A nanobody against the helical face of YloU

A tryptophan, the only one in the target sequence, sits in a loop at this largely helical site on YloU, an alkaline shock family protein from Mesobacillus foraminis. The binder was a nanobody, numbered here sequentially along its chain. All structures and outcomes below are model predictions, untested by experiment.

Target sequence: MKEQGIQFGEKELFTAIRAIVIANSKDSEWFILSEGHAGEKIASIARSSFKGDGITVTFCSHEICIKLRIKARPGLTDLISKAKIFQEIIYQDIYHLTGVKTGRIDVTITGVDFR

Starting nanobody: QVQLVESGGGSVQAGGSLRLSCAASGTISSFNAVGWFRQAPGKEREGVAALIVPADRAYYADSVKGRFTVSLDNAKNTVYLQMNSLKPEDTALYYCAAGKEPTLFIFDPDDYDYWGQGTQVTVSA

Computed backbone of the complex, before any changes:
């Protein structure tokens, strides 16, 4: 058991993770969340999966996997390096706010946000 | 090529305060993470407080949260650790560390590239 990760039900933990990601996206000078591609279907087999706002969280017996779909703000350089920092902040916030160590946080940069 | 030099350690009674300083010879704002670790005799080195520098985001070990504050003064190229309400359990050799790359675990010593030589903090009951 990685931490006391049994403190929350899966839906409650998804809600917390989603709130953390949304807050960091709103504060980010680099990235925003993409529109959700909520049609990704993962949950019909041995996994619990929750989707919303470009955030997917899959709960399985040995890890929690997070997929994020983000857009870069215009003119941004060093995208890979900055995406790694964004991943790092999300991971640390989840751990320090919930006590849960997640597994992989996969980030897909889907494009540039020209809004 | 960055050297880190800690200062500000010493002896205090429980309930007291100390401020540690870590002066860097290079540009500290170019690092991804800077932070403080400590090691008590016979124990493994543990993370205490750290900053993700580009995000100005601080993280703390549970044992020090609310009592310790990490900060960075870019103009002075110096990292500080303000330690309040000190307990005997805080007695340790305190190390400043800096890392260039994002980490999965901010308190994993293996992810830090540069280390100071440490400053001793001793808290009497």
């Amino acid at each position: 058991m990685k931490e006391q990760g049994i403190q929350f039900g899966e839906k409650e933990l998804f809600t917390a993770i989603r709130a953390i990601v949304i807050a960091n996206s709103k504060d980010s000078e680099w990235f925003i969340l993409s529109e959700g591609h909520a049609g990704e279907k993962i949950a019909s087999i041995a996994r619990s999966s929750f989707k919303g706002d470009g955030i997917t969280v899959t709960f399985c017996s040995h890890e929690i996997c997070i997929k994020l779909r983000i857009k870069a703000r215009p003119g941004l350089t060093d995208l890979i390096s900055k995406a790694k920092i964004f991943q790092e902040i999300i991971y640390q916030d989840i751990y320090h706010l919930t006590g849960v160590k997640t597994g992989r946080i996969d980030v897909t940069i889907t494009g540039v946000d020209f809004r | 090529q960055v050297q880190l030099v800690e200062s500000g350690g010493g002896s205090v009674q429980a309930g007291g305060s100390l401020r540690l300083s870590c002066a860097a010879s290079g540009t500290i704002s170019s690092f991804n993470a800077v932070g403080w670790f400590r090691q008590a005799p016979g124990k493994e080195r543990e993370g205490v407080a750290a900053l993700i520098v580009p995000a100005d985001r601080a993280y703390y070990a549970d044992s020090v949260k609310g009592r310790f504050t990490v900060s960075l003064d870019n103009a002075k190229n110096t990292v500080y650790l303000q330690m309040n309400s000190l307990k005997p359990e805080d007695t340790a050799l305190y190390y400043c560390a800096a890392g260039k790359e994002p980490t999965l675990f901010i308190f994993d010593p293996d992810d830090y590239d540069y280390w100071g030589q440490g400053t001793q903090v001793t808290v009497s009951a």

In the starting model, the binder's CDR2 lay against target Asn24 and a helical stretch from Ile85 to His96. CDR3 met target Glu88, Tyr91, Gln92 and Lys101, while Asn32 in CDR1 hydrogen-bonded to target Glu88. Each candidate was made from, and compared with, the best design up to that point, called the working design.

1. Applied to the working design, R57Y was predicted to disfavor binding. Arg57, in CDR2, had formed a hydrogen bond to target Asn24 and a salt bridge with target Asp93. Tyrosine cannot supply that charge, and the candidate had no reliable pose. Arginine stayed.

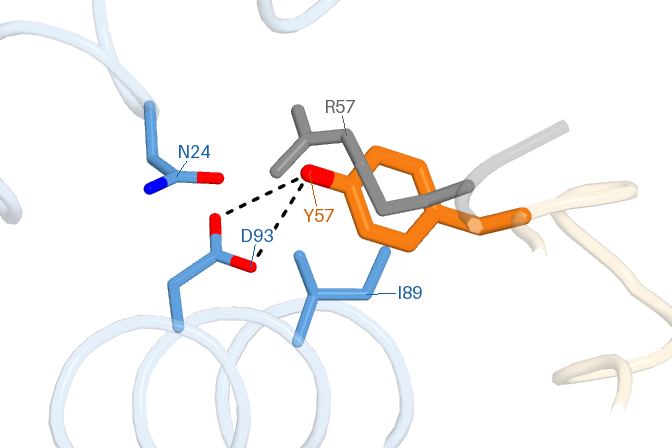
R57Y is shown with the old side chain in gray, the new one in orange, and target Asn24, Ile89 and Asp93 in blue. The close-ups each come from a single predicted structure, whose polar contacts are dashed; only those that persist from model to model count as bonds in the text.

2. With R57K, the binder appeared in the model to bind less tightly. Lysine preserved the charge, yet the complex again could not be placed with confidence, and the substitution was dropped. Charge alone seemed insufficient, perhaps because arginine's longer, forked side chain can serve target Asn24 and Asp93 at once.

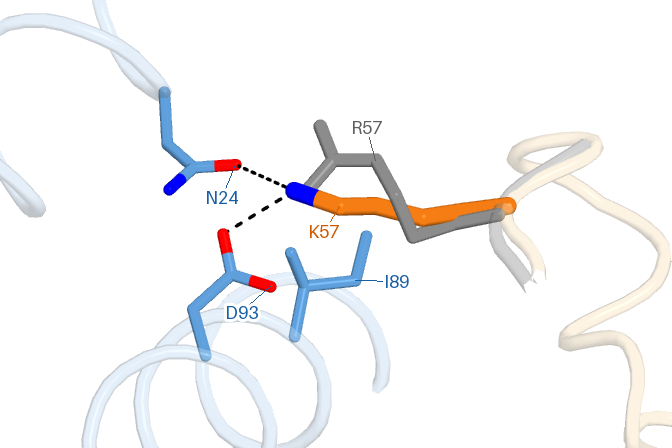
R57K is shown beside target Asn24, Ile89 and Asp93.

3. The P54E+L104R variant was predicted to engage the target much more strongly than the working design did. In CDR2, Glu54 kept proline's contact with target Ile85, added packing against Trp30 and formed a salt bridge with Lys82. In CDR3, Arg104 retained leucine's packing on target Tyr91 and backbone hydrogen bond to Gln92, and added a hydrogen bond to Tyr91. Binder Ala55 lost its contact with target Ile89. Both new side chains offer a packing stem and a polar tip, which plausibly suited this mixed surface, though their contributions could not be separated. This became the working design.

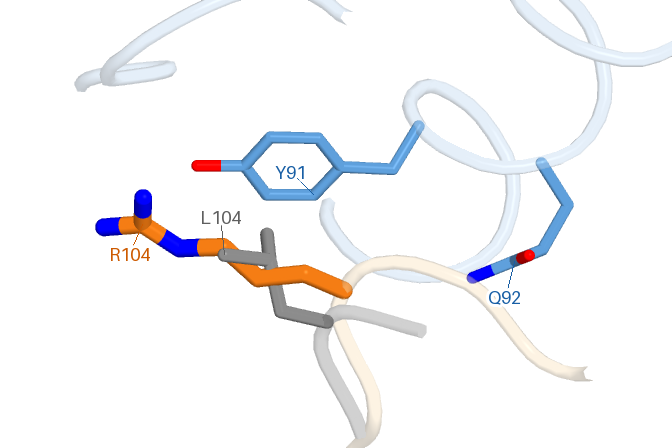
L104R is shown with target Tyr91 and Gln92.

4. F31L+F105S+I106P was predicted to disfavor binding heavily, and was discarded with no dependable pose. Phe31 in CDR1 had no steady contact, but in CDR3, Phe105 had rested on target Tyr95 and Lys101, and Ile106 had met target Gln92 through both packing and a backbone hydrogen bond. Serine removes the ring, and proline restricts the backbone and lacks an amide hydrogen, so either could have undermined the loop.

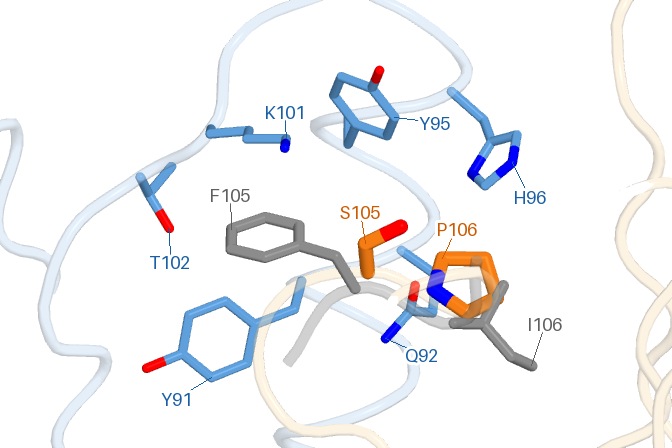
F105S+I106P is laid onto the earlier design's pose, near target Tyr91, Gln92, Tyr95 and Lys101.

5. With D111K, the binder was predicted to bind more tightly, and the substitution was carried forward. Neither side chain at this CDR3 position touched the target steadily. Binder Thr103 gained a backbone hydrogen bond to target Gln92 and lost one of its hydrogen bonds to Glu88. The charge reversal may have acted indirectly, but the contacts do not explain the gain.

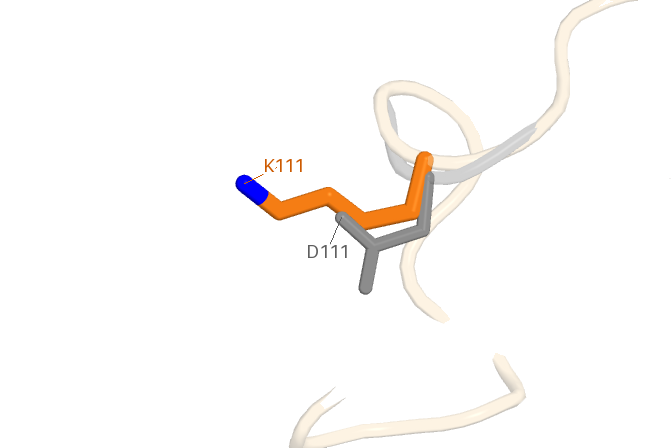
D111K is shown with no target residue close enough to draw.

6. The F31N+E54P variant engaged the target less strongly in the model, and was set aside. Position 31 still made no steady contact. The restored proline packed on target Trp30 and Ile85 but could not pair with Lys82. Binder Ala55 regained target Ile89, while binder Phe107 lost target His96. The missing salt bridge is the likeliest cause, although F31N may have contributed.

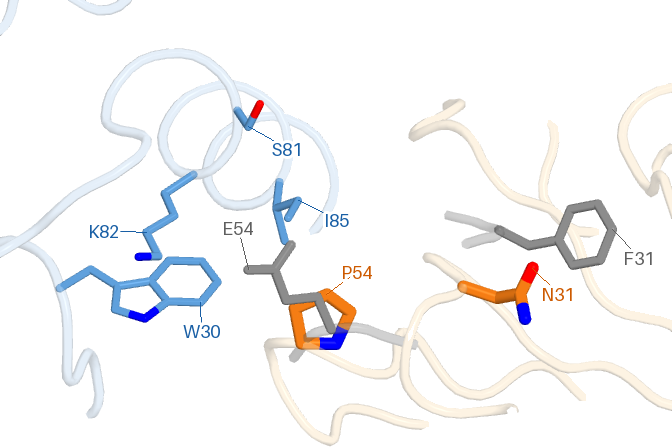
F31N+E54P is shown with target Trp30, Ser81, Lys82 and Ile85.

7. Applied to the working design, R57H was expected to disfavor binding. Histidine packed against target Ile89 but made neither of arginine's links to Asn24 and Asp93. Being shorter and mostly neutral, it was probably a poor partner for that pair. Arginine was retained.

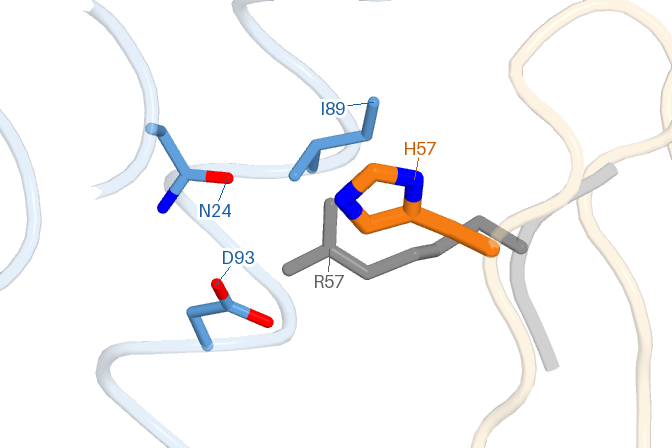
R57H is shown near target Asn24, Ile89 and Asp93.

8. With V53I+A58T+F105W, the modelled binder appeared to hold the target more tightly, and all three substitutions were kept. CDR2 positions 53 and 58 had no steady contact before or after. Trp105 kept phenylalanine's contacts with target Tyr95 and Lys101 and also reached Tyr91. Binder Pro102 gained packing on target Ile85, while Thr103 gave up its backbone hydrogen bond to target Gln92. A broader ring spanning two tyrosines and a lysine is an attractive explanation, but the CDR2 changes could also have helped.

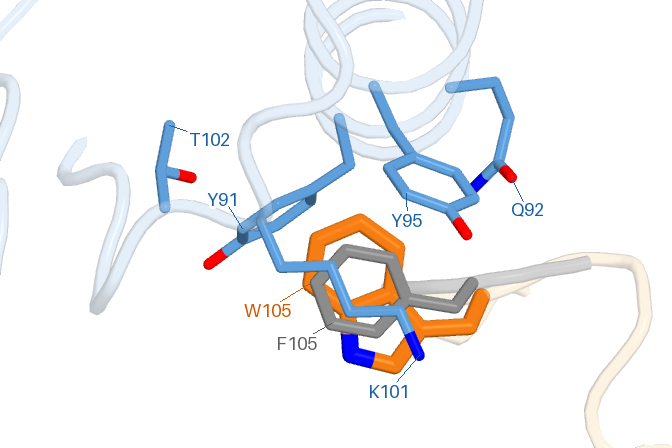
F105W is shown with target Tyr91, Gln92, Tyr95, Lys101 and Thr102.

9. The D56G variant was predicted to engage the target about as strongly as the working design did. Neither residue at this CDR2 position made a steady contact, consistent with a side chain that contributes little. Aspartate remained.

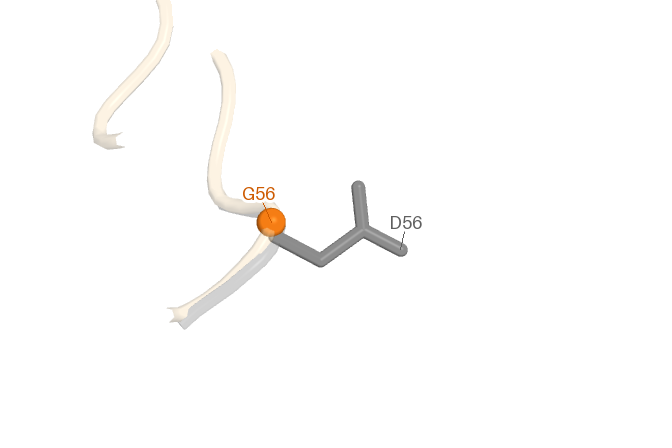
D56G is shown without target residues, none being near enough to draw.

10. Y59H was predicted to disfavor binding severely. Tyr59, in CDR2, had packed on target Gln92 and His96 while hydrogen-bonding to Asp93. The histidine candidate yielded no trustworthy pose and was dropped. Its smaller ring presumably could not combine that packing with the reach of the tyrosine hydroxyl.

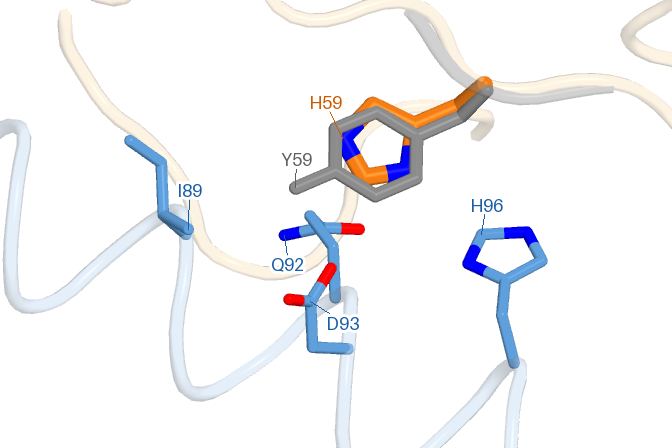
Y59H is overlaid on the earlier design's pose, with target Ile89, Gln92, Asp93 and His96.

11. With E54G+P102Q+R104W, predicted binding was far weaker. Glycine removed the side chain that met target Trp30, Lys82 and Ile85. Glutamine replaced a rigid CDR3 proline packed on target Lys84, Ile85 and Glu88, and tryptophan replaced the arginine hydrogen-bonded to target Tyr91. With no credible pose, the loss could not be apportioned, and none was kept.

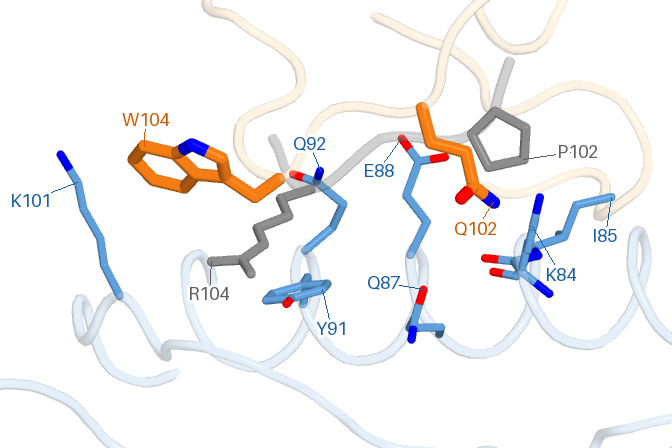
P102Q+R104W is shown with target residues including Lys84, Ile85, Glu88, Tyr91 and Gln92.

12. The I52Y variant engaged the target far less strongly in the model, and was rejected. Ile52, in CDR2, had packed on target Glu88. Tyrosine touched Ile89 and Gln92 as well, but binder Pro102 lost target Ile85. The wider contact did not help, possibly because the ring crowded a space suited to a compact side chain.

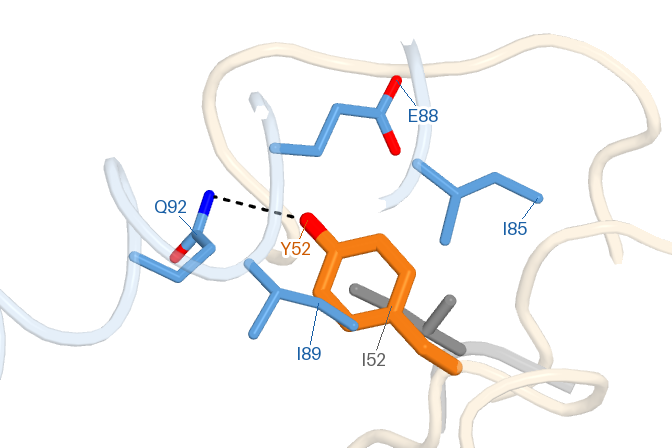
I52Y is shown with target Ile85, Glu88, Ile89 and Gln92.

13. Applied to the working design, N32F+A55Y was predicted to weaken binding greatly. Phenylalanine could not replace the hydrogen bond from Asn32 to target Glu88, and tyrosine added bulk where Ala55 had only grazed target Trp30, Ile85 and Ile89. Lost bonding or crowding may have been responsible, but no convincing pose emerged, and the pair was discarded.

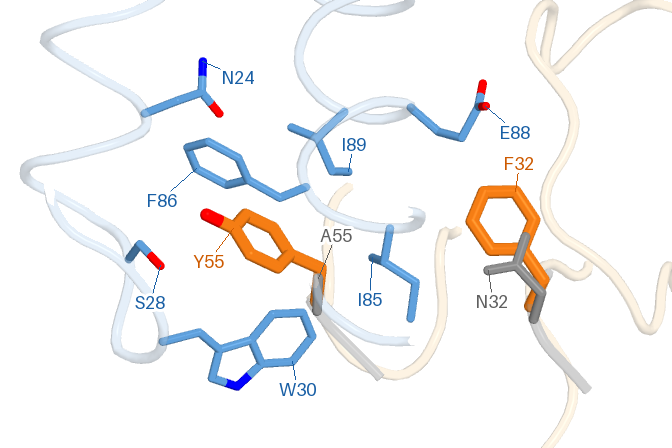
N32F+A55Y is shown with target residues including Trp30, Ile85, Glu88 and Ile89.

14. With N32Y+P102S+R104Y, the binder was expected to bind much less tightly. The substitutions replaced the asparagine bonded to target Glu88, the proline against target Lys84, Ile85 and Glu88, and the arginine on target Tyr91. Any of these could have mattered, and the pose was too uncertain to tell. The working design stood.

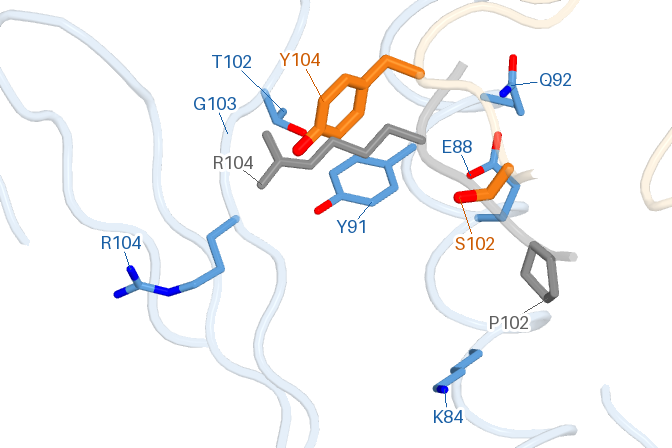
P102S+R104Y is shown with target residues including Lys84, Glu88, Tyr91 and Gln92.

15. The N32D+A55G+R104Y variant was computed to engage the target far less strongly. Asp32 put a negative charge beside target Glu88 in place of a hydrogen bond, while Gly55, like alanine, only brushed the surface. Tyr104 kept the backbone bond to target Gln92 but lost Tyr91. Binder Ile52 and Tyr59 gained contacts around target Ile89 and Asp93, whereas Pro102 lost target Lys84 and Ile85, and Thr103 lost its backbone bond to target Glu88. Repulsion and a loosened CDR3 probably outweighed the gains, and the candidate was dropped.

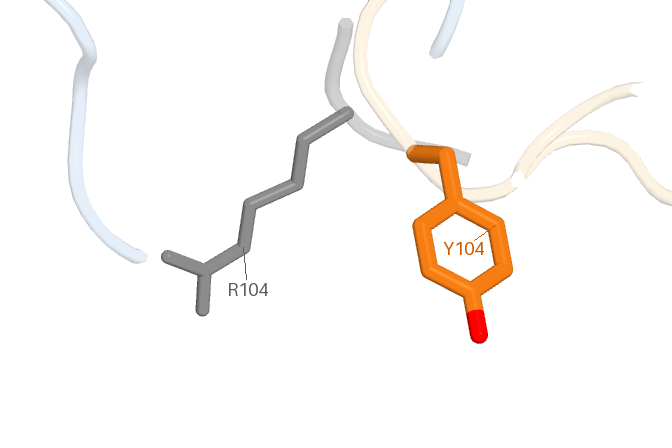
R104Y is shown with the old binder laid onto the new pose and no target residue close enough to draw.

16. Y59L+F107Y was predicted to disfavor binding strongly, and was not kept. Leu59 still packed on target Gln92 but lost His96 and the hydrogen bond to Asp93. In CDR3, Phe107 had packed on target His96, whereas tyrosine only skimmed Gln92 and His96. Both changes thus thinned the contact with this histidine, though either could have dominated.

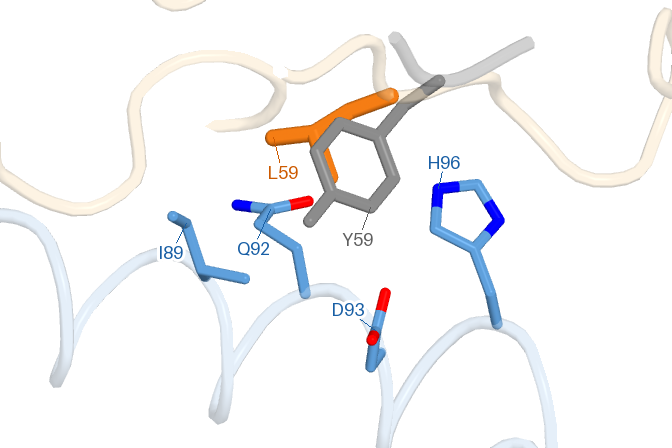
Y59L is shown with target Ile89, Gln92, Asp93 and His96.

17. With R104F+W105S, the binder appeared in the model to bind far less tightly. Phe104 packed on target Gln87, Glu88 and Tyr91 and kept the backbone bond to Gln92, but lost the hydrogen bond to Tyr91. Ser105 gave up target Tyr91, Tyr95 and Lys101, merely grazing Gln92. Binder Ile106 lost its backbone bond to target Gln92, while Ala55 gained target Ile89. The extra packing apparently could not offset these losses, and the pair was rejected.

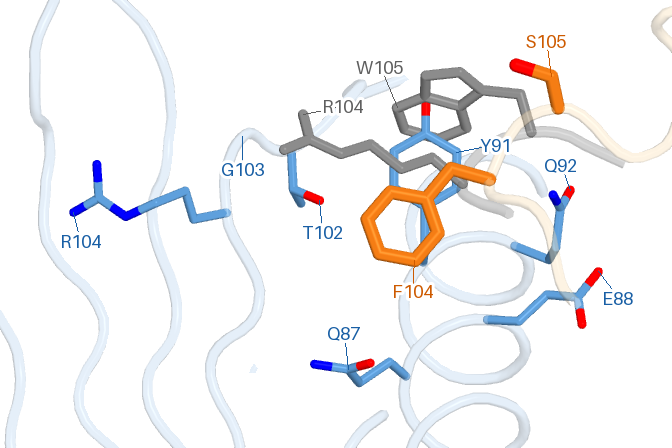
R104F+W105S is shown with target residues including Gln87, Glu88, Tyr91 and Gln92.

The best design overall was candidate 8, carrying V53I+P54E+A58T+L104R+F105W+D111K. It had a confidently modelled interface and was predicted to bind far better than the starting nanobody.

Final nanobody: QVQLVESGGGSVQAGGSLRLSCAASGTISSFNAVGWFRQAPGKEREGVAALIIEADRTYYADSVKGRFTVSLDNAKNTVYLQMNSLKPEDTALYYCAAGKEPTRWIFDPDKYDYWGQGTQVTVSA

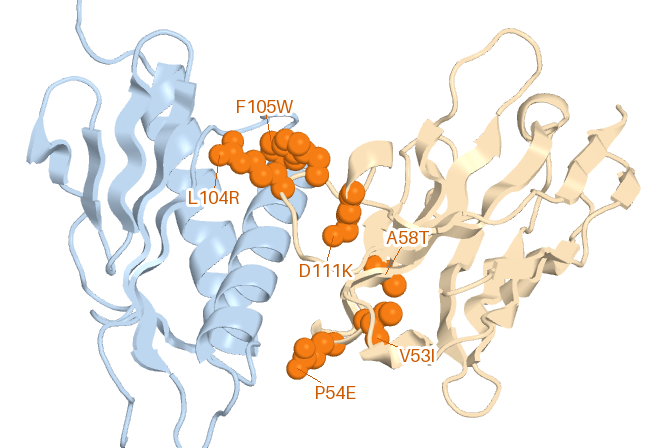
The final complex is shown with the target in pale blue, the binder in pale orange, and side chains that differ from the start as orange spheres.

The predictions favor a binder that combines packing with well-placed polar groups along the target helix. The clearest preferences, from single substitutions, are in CDR2: arginine at 57 for target Asn24 and Asp93, tyrosine at 59 for target Gln92, Asp93 and His96, and compact isoleucine at 52 against target Glu88. Combined substitutions also point to glutamate at 54 for target Lys82 and a neutral hydrogen-bonding asparagine at 32 for target Glu88.

In CDR3, the favored arrangement has proline at 102 on target Lys84, Ile85 and Glu88, arginine at 104 on target Tyr91, and a large aromatic at 105 across target Tyr91, Tyr95 and Lys101. Backbone hydrogen bonds from binder positions 103, 104 and 106 fasten the loop to target Glu88 and Gln92, and binder Phe107 rests on target His96. Lysine is preferred to aspartate at 111 despite making no steady contact.

The predictions argue against replacing binder Arg57, even with lysine, shortening Tyr59 or putting a bulky ring at 52. Less certainly, since these changes came with others, they disfavor an acid or aromatic at 32, a large residue at 55, aromatics at 104, serine at 105 and proline at 106.